Researcher: The target is a glutaredoxin from Tylenchina, possibly one domain of a longer protein, with this sequence: MSTITDVAQFEEFTKKTGLNLVLFGANWSDVSEKLQNVLKELSTDLSGKFDYSYVDAEDVAEASLATNIEAVPTVVFFKDGKNVHRIDGFHPTEIRNVIITQSFSTETGGKNVEVKDLNTRLKELINKDRVTLFMKGLPAQPRCGFSRTMVQLLNDHKVKFYAFDILSDEEVRQGLKKYSDWPTYPQLYLDGELLGGLDVVKEEFENPEFLSKLPKIA

The starting design is a 64-residue minibinder: MELEEVPLDPERREFVKRMYDLFSDFQKPVAFFLVRFKGRWYDLEIRGDRAILRRRRRGRHSHR

The predicted pose of the binder on its target:
């Protein structure tokens, strides 16, 4: 994997023909190193479909400014010299999907097909039960304090619910944010409609009339 | 190395919440991430379910 060390190298790399990915990272960051390894693996699996390079976001400040980097790591996609996509954070599955879409866009409508299938899948998940919780982790092992608190709230009121671990499926994690126009987790749904996150649900659960309508564990 | 906690106004609080969602599933008890808000670099310390925005003193420092 090549390393870009100044803005001239950055401009030269990003203006190449084809699909060219730039990983903005930090040399001290474990998550940046993990994402470098993901890109190395993808380059083997998808050989000839893209090229990639690494930039330390602080060292090459002009490149970070030009792409408006807010989070490290971030992967920015350039196709035939144009910035066509970016992925903030650690999202290996999304990176693979974008490479496929950008590499095969003239041969397939993969992006449109993926969105159609995803929306159908999201609707199915949302309606798995009357109450459906999208959370980080699972009820037995929550991976986020907000998710743990939401599970405890539901259990304290004996609410019957289906739980989905969004850490297990990046397409669902990102897709549901867009589908519901709600950017954080946990997300709680009732009868196919978003109730909200933890703060909203806590407020609703102060109303005994609302609680009486929820499905209960036998 | 000295890292100063940055007080959170409403804009910074919203930014930190977004960044927490991006990084909170990275599985370490304490982790540091590099973030940029309104032209300035900060370290984001994630400790369990808390996120703390920290200013760096001078230059970059290694984190563990």
């Amino acid at each position: 994997m090549s390393t870009i060390t100044d803005v001239a190298q950055f401009e030269e790399f990003t203006k190449k023909t084809g699909l060219n990915l730039v990983l903005f990272g930090a040399n001290w960051s474990d998550v940046s190193e993990k994402l470098q390894n993901v890109l190395k693996e993808l380059s083997t699996d998808l050989s000839g479909k893209f090229d990639y390079s690494y930039v330390d976001a602080e060292d090459v400040a002009e490149a970070s400014l030009a792409t408006n980097i807010e989070a490290v790591p971030t992967v920015v996609f350039f196709k035939d010299g144009k910035n066509v996509h970016r992925i903030d954070g650690f999202h290996p599955t999304e990176i693979r999907n974008v490479i496929i879409t950008q590499s095969f866009s003239t041969e397939t409508g993969g992006k449109n097909v993926e969105v159609k299938d995803l929306n159908t899948r999201l609707k199915e998940l949302i309606n798995k039960d009357r109450v459906t919780l999208f959370m980080k982790g699972l009820p037995a092992q929550p991976r986020c304090g907000f998710s743990r608190t939401m599970v405890q709230l539901l259990n304290d009121h004996k609410v019957k619910f289906y739980a989905f671990d969004i850490l297990s499926d990046e397409e669902v994690r990102q897709g549901l944010k867009k589908y519901s126009d709600w950017p954080t987790y946990p997300q709680l749904y009732l009868d196919g409609e978003l109730l909200g996150g933890l703060d909203v649900v806590k407020e609703e659960f102060e109303n005994p009339e609302f609680l009486s309508k929820l499905p209960k564990i036998a | 190395m000295e890292l100063e906690e940055v007080p959170l106004d409403p804009e910074r609080r919203e930014f930190v919440k977004r960044m927490y969602d991006l990084f909170s599933d990275f599985q370490k008890p304490v982790a540091f991430f590099l973030v940029r808000f309104k032209g300035r670099w900060y370290d984001l310390e994630i400790r369990g379910d808390r996120a703390i925005l920290r200013r760096r003193r001078r230059g970059r420092h290694s984190h563990r």

How does it sit on the target?

Modeller: Every structure and effect here is a computed prediction, with no experimental confirmation. The binder's first helix lays Met19, Leu22 and Phe23 on a target patch formed by Ala71, Val72 and Asp88, with salt bridges nearby. In the following loop, Phe26 rests on target Val31 and Lys34. The binder's second strand makes backbone hydrogen bonds to target Glu70 and Val72, and its side chains cover target Trp28.

Researcher: What does Leu22Phe do, where the binder's helix rests against target Asp88?

Modeller: It is predicted to weaken binding greatly, and the mutant cannot be placed reliably on the target. A rigid aromatic ring may not fit the space that leucine occupies. The starting design remains the running best.

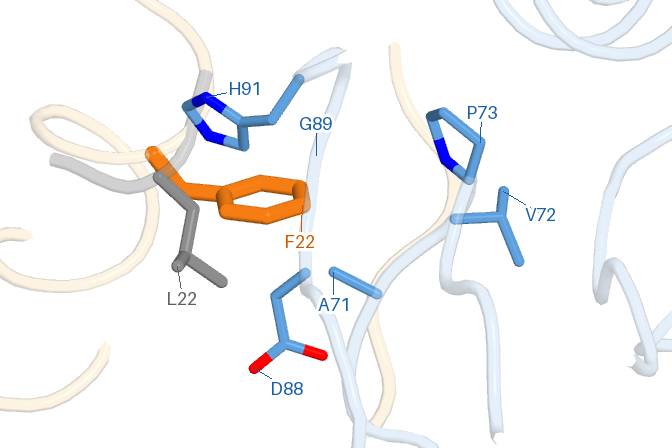
Leu22Phe, with the old side chain in gray, the new one in orange, and target residues including Ala71, Val72 and Asp88 in blue. The close-ups each come from a single predicted structure, whose polar contacts are dashed; some don't hold up in repeat predictions, and the text doesn't count them.

Researcher: Lys17, in the same helix, has no steady contact with the target. What about Lys17Glu?

Modeller: This change is predicted to strengthen binding, and the mutant becomes the running best. The new glutamate lies near target Asp199, where like charges should repel, so the contacts do not explain the gain.

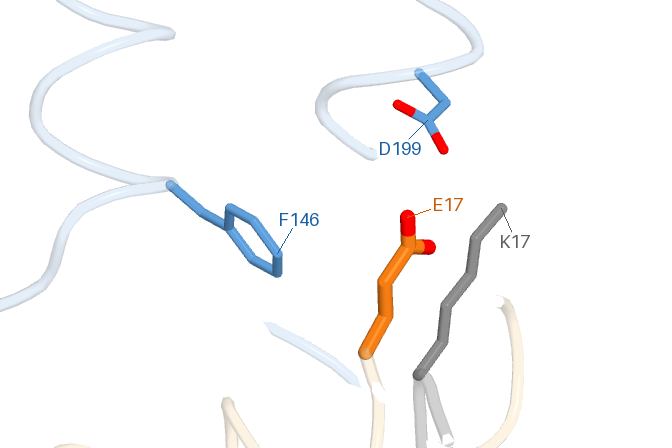
Lys17Glu with target Phe146 and Asp199.

Researcher: The helix's Asp21 forms salt bridges with target Lys136 and Lys177, touches Thr184 and hydrogen-bonds to the backbone of Tyr185. How does Asp21His fare?

Modeller: It is predicted to diminish binding, so aspartate stays. Histidine finds no lasting partner, and binder Arg18 and Tyr20 lose their packing on target Pro183 and Phe146, respectively. A small, negative side chain by those lysines probably anchors this stretch of helix, which a larger, mostly neutral ring cannot do.

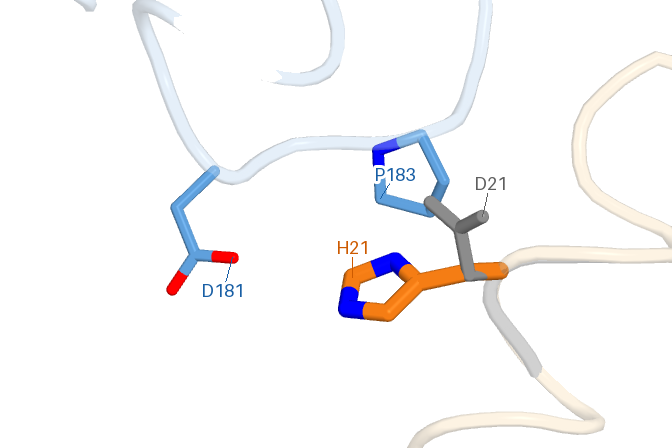
Asp21His, with the old binder laid onto the new pose, beside target Asp181 and Pro183.

Researcher: And Arg18Gln? Besides touching target Pro183, that helix arginine pairs with target Glu70.

Modeller: Binding is predicted to weaken, and the change is dropped. Glutamine makes no steady contact, and binder Phe15 also comes off target Glu70, among other losses. Arginine's reach and positive charge likely help hold the helix against that glutamate.

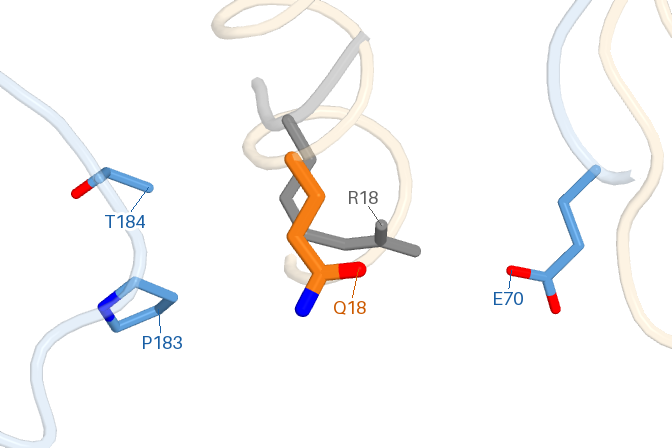
Arg18Gln with target Glu70, Pro183 and Thr184.

Researcher: What happens with Leu22Tyr, at the helix leucine that touches target Asp88?

Modeller: Tyrosine is predicted to diminish binding sharply, leaving the running best as it is. No dependable arrangement of the complex emerges. Its hydroxyl could in principle bond to aspartate, but the outcome resembles that of phenylalanine, which suggests the ring is the difficulty.

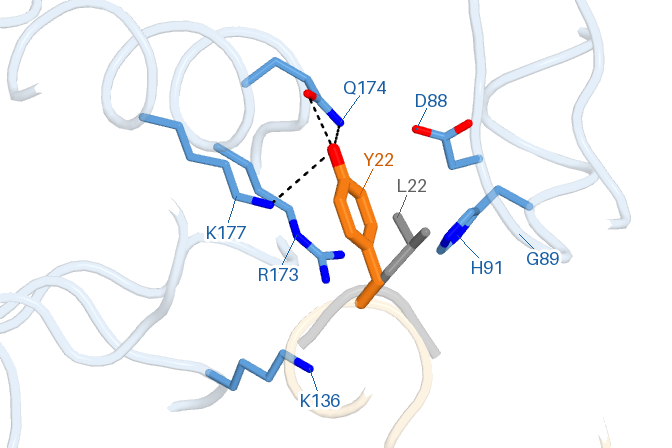
Leu22Tyr among target residues including Asp88, His91, Arg173 and Lys177.

Researcher: Take Leu22Asn with Arg36Tyr. Leu22 meets target Asp88, while Arg36, on the binder's second strand, lies against target Ile69 and Glu70 and shares a backbone hydrogen bond with the latter.

Modeller: Together they are predicted to weaken binding severely, and neither is kept. The mutant has no trustworthy placement from which to read contacts. Polar asparagine may be a poor substitute for leucine's hydrophobic surface, but this mutant cannot separate the two changes.

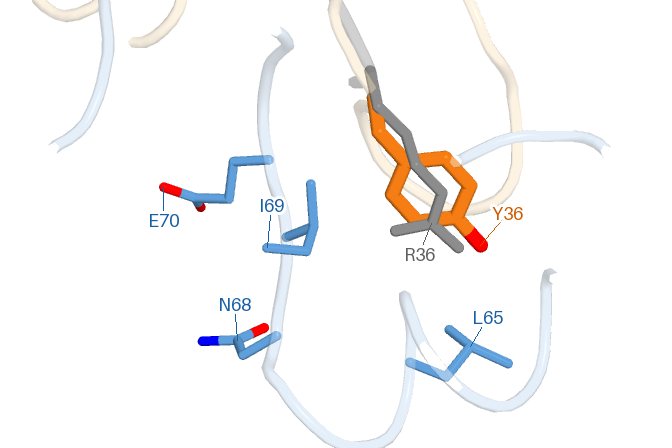
Arg36Tyr with target Leu65, Asn68, Ile69 and Glu70.

Researcher: How about Phe26Val with Arg36Trp? The loop phenylalanine covers target Val31 and Lys34, and the strand arginine sits on target Ile69 and Glu70.

Modeller: This pair is predicted to diminish binding greatly, so the running best stands. Where the binder would sit is uncertain. Valine may be too short to replace the ring, or tryptophan too bulky for the strand, or both.

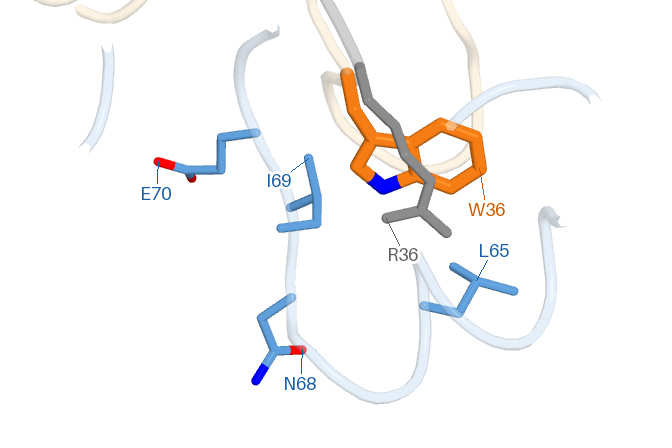
Arg36Trp beside target Leu65, Asn68, Ile69 and Glu70.

Researcher: Asp43, on the binder's third strand, only grazes target Trp28. What does Asp43Val do?

Modeller: It is predicted to boost binding and joins Lys17Glu in the running best. Valine settles against Trp28, and binder Phe26 gains target Phe90, although binder Arg36 and Arg60 lose some contacts. A nonpolar side chain probably suits the indole ring better than a carboxylate does, and valine's branched shape also favors strands.

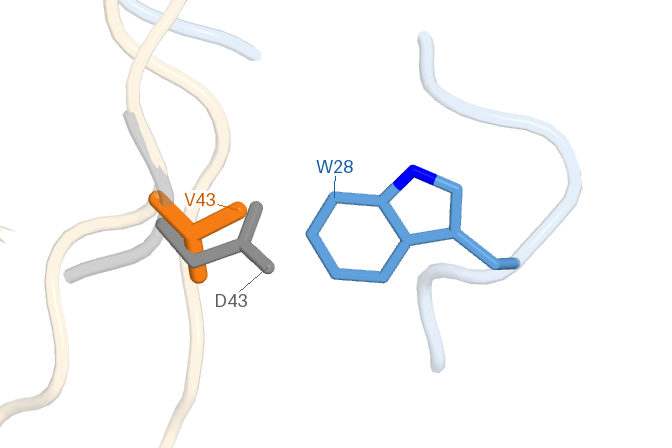
Asp43Val next to target Trp28.

Researcher: Consider Asp21Ser with Leu22Lys in the helix. Asp21 now engages target Lys136, Thr184 and Tyr185, and Leu22 still touches target Asp88.

Modeller: Binding is predicted to weaken by a large margin, and both changes are discarded. Lys22 does form a salt bridge with target Asp88, but Ser21 holds nothing steadily and the binder shifts, taking its Met19 off target Ala71 and its Tyr20 off target Phe146. The new charge pair apparently cannot repay those losses, though each change's share is unknown.

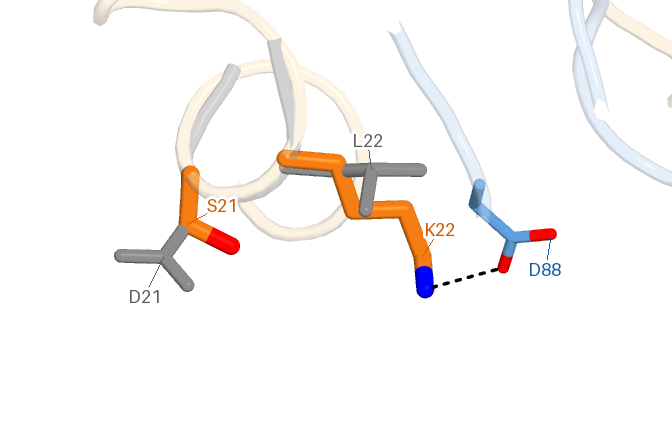
Asp21Ser and Leu22Lys, with the old binder laid onto the new pose, beside target Asp88.

Researcher: What about Leu22Ile, at that same contact with target Asp88?

Modeller: Isoleucine is predicted to strengthen binding and is carried forward. It keeps Asp88 and also reaches target Ala71, while binder Phe32 regains its contact with target Trp28. Isoleucine matches leucine in size and hydrophobic character but branches closer to the backbone, so the gain probably comes from shape.

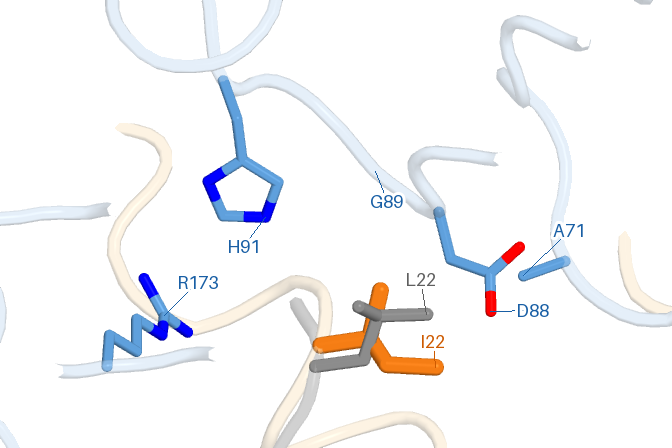
Leu22Ile with target residues including Ala71, Asp88 and Gly89.

Researcher: With Phe32 of the binder's second strand lying on target Trp28, how does Phe32Met compare?

Modeller: Predicted binding is about the same, and the running best keeps phenylalanine. Methionine also rests on Trp28, suggesting that a flexible nonpolar chain serves here about as well as a ring.

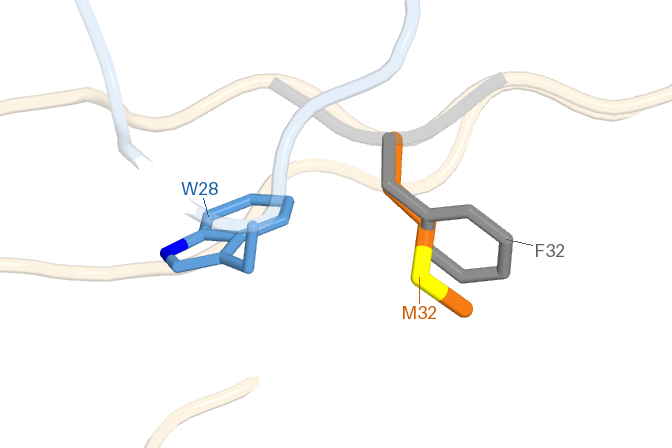
Phe32Met beside target Trp28.

Researcher: What of Arg36Tyr with Asp49Met? Binder Arg36 has its backbone bond to target Glu70. Asp49, in a binder loop, touches target Gly145, hydrogen-bonds to its backbone and pairs with target Arg148.

Modeller: The pair is predicted to leave binding roughly unchanged and is not adopted. Tyr36 keeps the backbone bond and adds packing on target Leu65, while Met49 has no stable contact. A gain and a loss may cancel, or both may matter little. Since tyrosine is tolerated here, Leu22Asn looks the likelier cause of the earlier pair's decline, although the surrounding sequence differs.

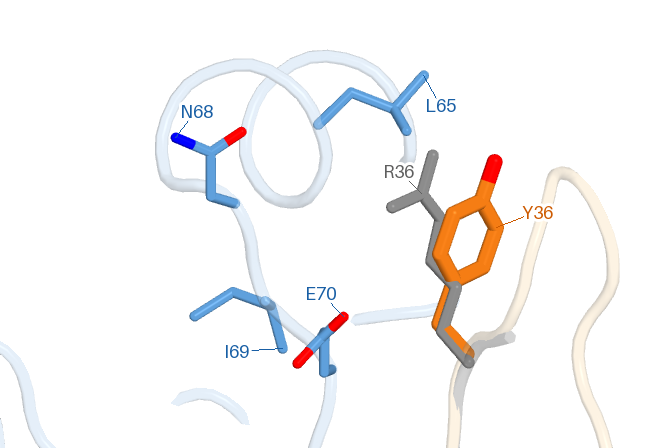
Arg36Tyr near target Leu65, Asn68, Ile69 and Glu70.

Researcher: In the loop after the binder's helix, Phe26 touches target Val31, Lys34 and Phe90, and Lys28 pairs with target Asp30. What do Phe26Tyr and Lys28Glu do together?

Modeller: They are predicted to boost binding, and both enter the running best. Tyr26 stays on target Val31 and Phe90 and hydrogen-bonds to Lys34, while Glu28 makes a salt bridge to that same lysine in place of the old one to Asp30. Binder Asp49 loses its hydrogen bond to target Gly145. Giving the lysine polar partners while preserving the ring's packing plausibly explains the gain, but neither change can be credited alone.

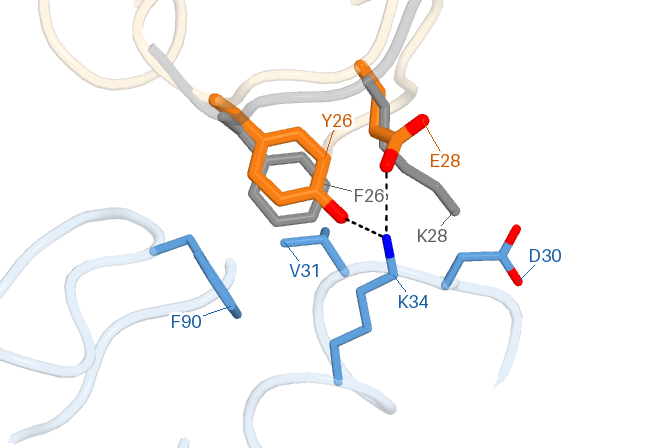
Phe26Tyr and Lys28Glu with target Asp30, Val31, Lys34 and Phe90.

Researcher: How does Phe32Met fare on this running best, where the strand phenylalanine still contacts target Trp28?

Modeller: It is again predicted to make little difference to binding, so Phe32 stays. Methionine maintains the Trp28 contact, and binder Tyr26 picks up packing against target Lys34. Either hydrophobic side chain seems adequate.

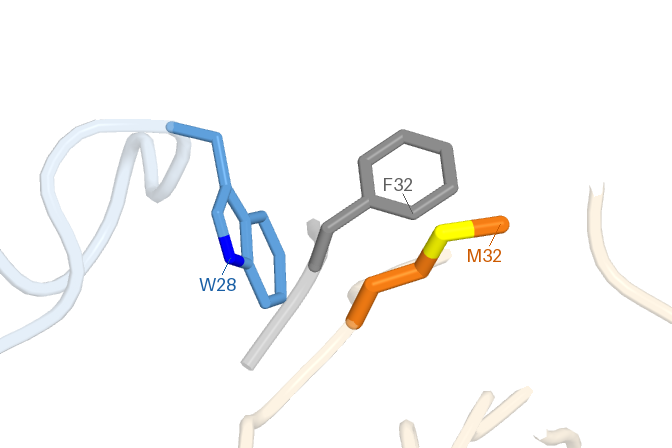
Phe32Met with target Trp28.

Researcher: Ser24, at the end of the binder's helix, hydrogen-bonds to target Lys136. What does Ser24Tyr do?

Modeller: Binding is predicted to hold about level, and serine is retained. Tyrosine lies against target Lys136, Leu167 and Arg173 and hydrogen-bonds to Arg173, while binder Tyr26 gains packing on target Lys34. The added contacts may only compensate for the lost bond to Lys136.

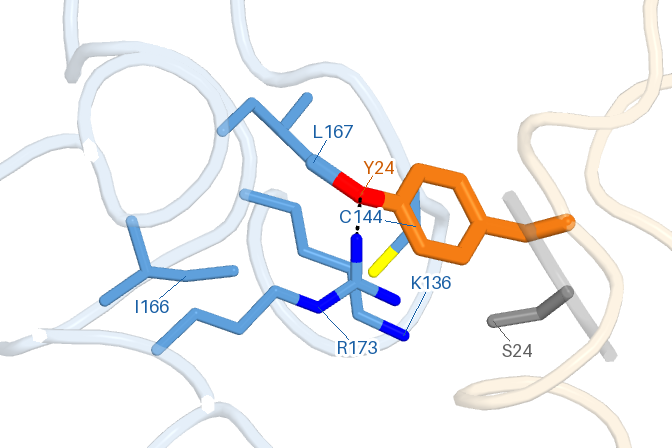
Ser24Tyr among target residues including Lys136, Leu167 and Arg173.

Researcher: Which design is best overall?

Modeller: The one carrying Lys17Glu, Leu22Ile, Phe26Tyr, Lys28Glu and Asp43Val. It is predicted to bind far more strongly than the start, with a confidently modelled interface. Its sequence is: MELEEVPLDPERREFVERMYDIFSDYQEPVAFFLVRFKGRWYVLEIRGDRAILRRRRRGRHSHR

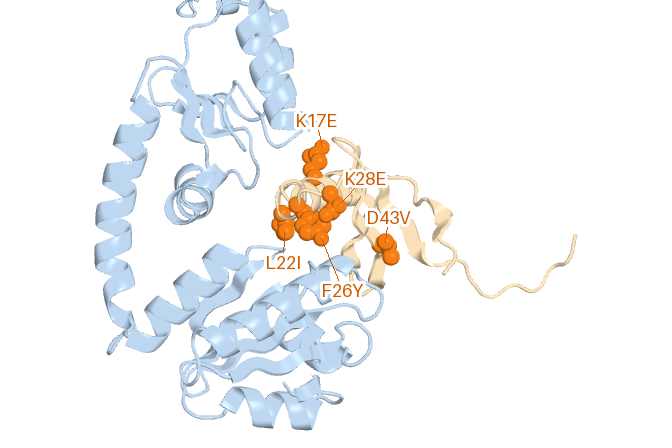
The whole final complex, with the target in pale blue, the binder in pale orange and the side chains that differ from the start as orange spheres.

Researcher: So what does this target want from a binder?

Modeller: The predictions favor a helix with charged anchors: binder Arg18 against target Glu70, and binder Asp21 against target Lys136 and Lys177. Beside them, binder Met19, Ile22 and Phe23 cover the patch around target Ala71, with compact, branched isoleucine the best residue tried at 22. Glutamate is preferred to lysine at binder position 17, for reasons the contacts leave open.

On the binder's strands, they favor nonpolar side chains around target Trp28: valine at 43 and either phenylalanine or methionine at 32, alongside Leu34. Binder positions 34 and 36 supply backbone hydrogen bonds to target Val72 and Glu70. In the binder's loop, Tyr26 and Glu28 are favored as a pair around target Lys34.

The predictions argue against aromatic rings at binder position 22 and against removing the charges at 18 or 21. Polar residues at 22, valine at 26 and tryptophan at 36 are also suspect, though they appear only in paired changes. Extra contacts alone, as with tyrosine at 24, need not strengthen predicted binding.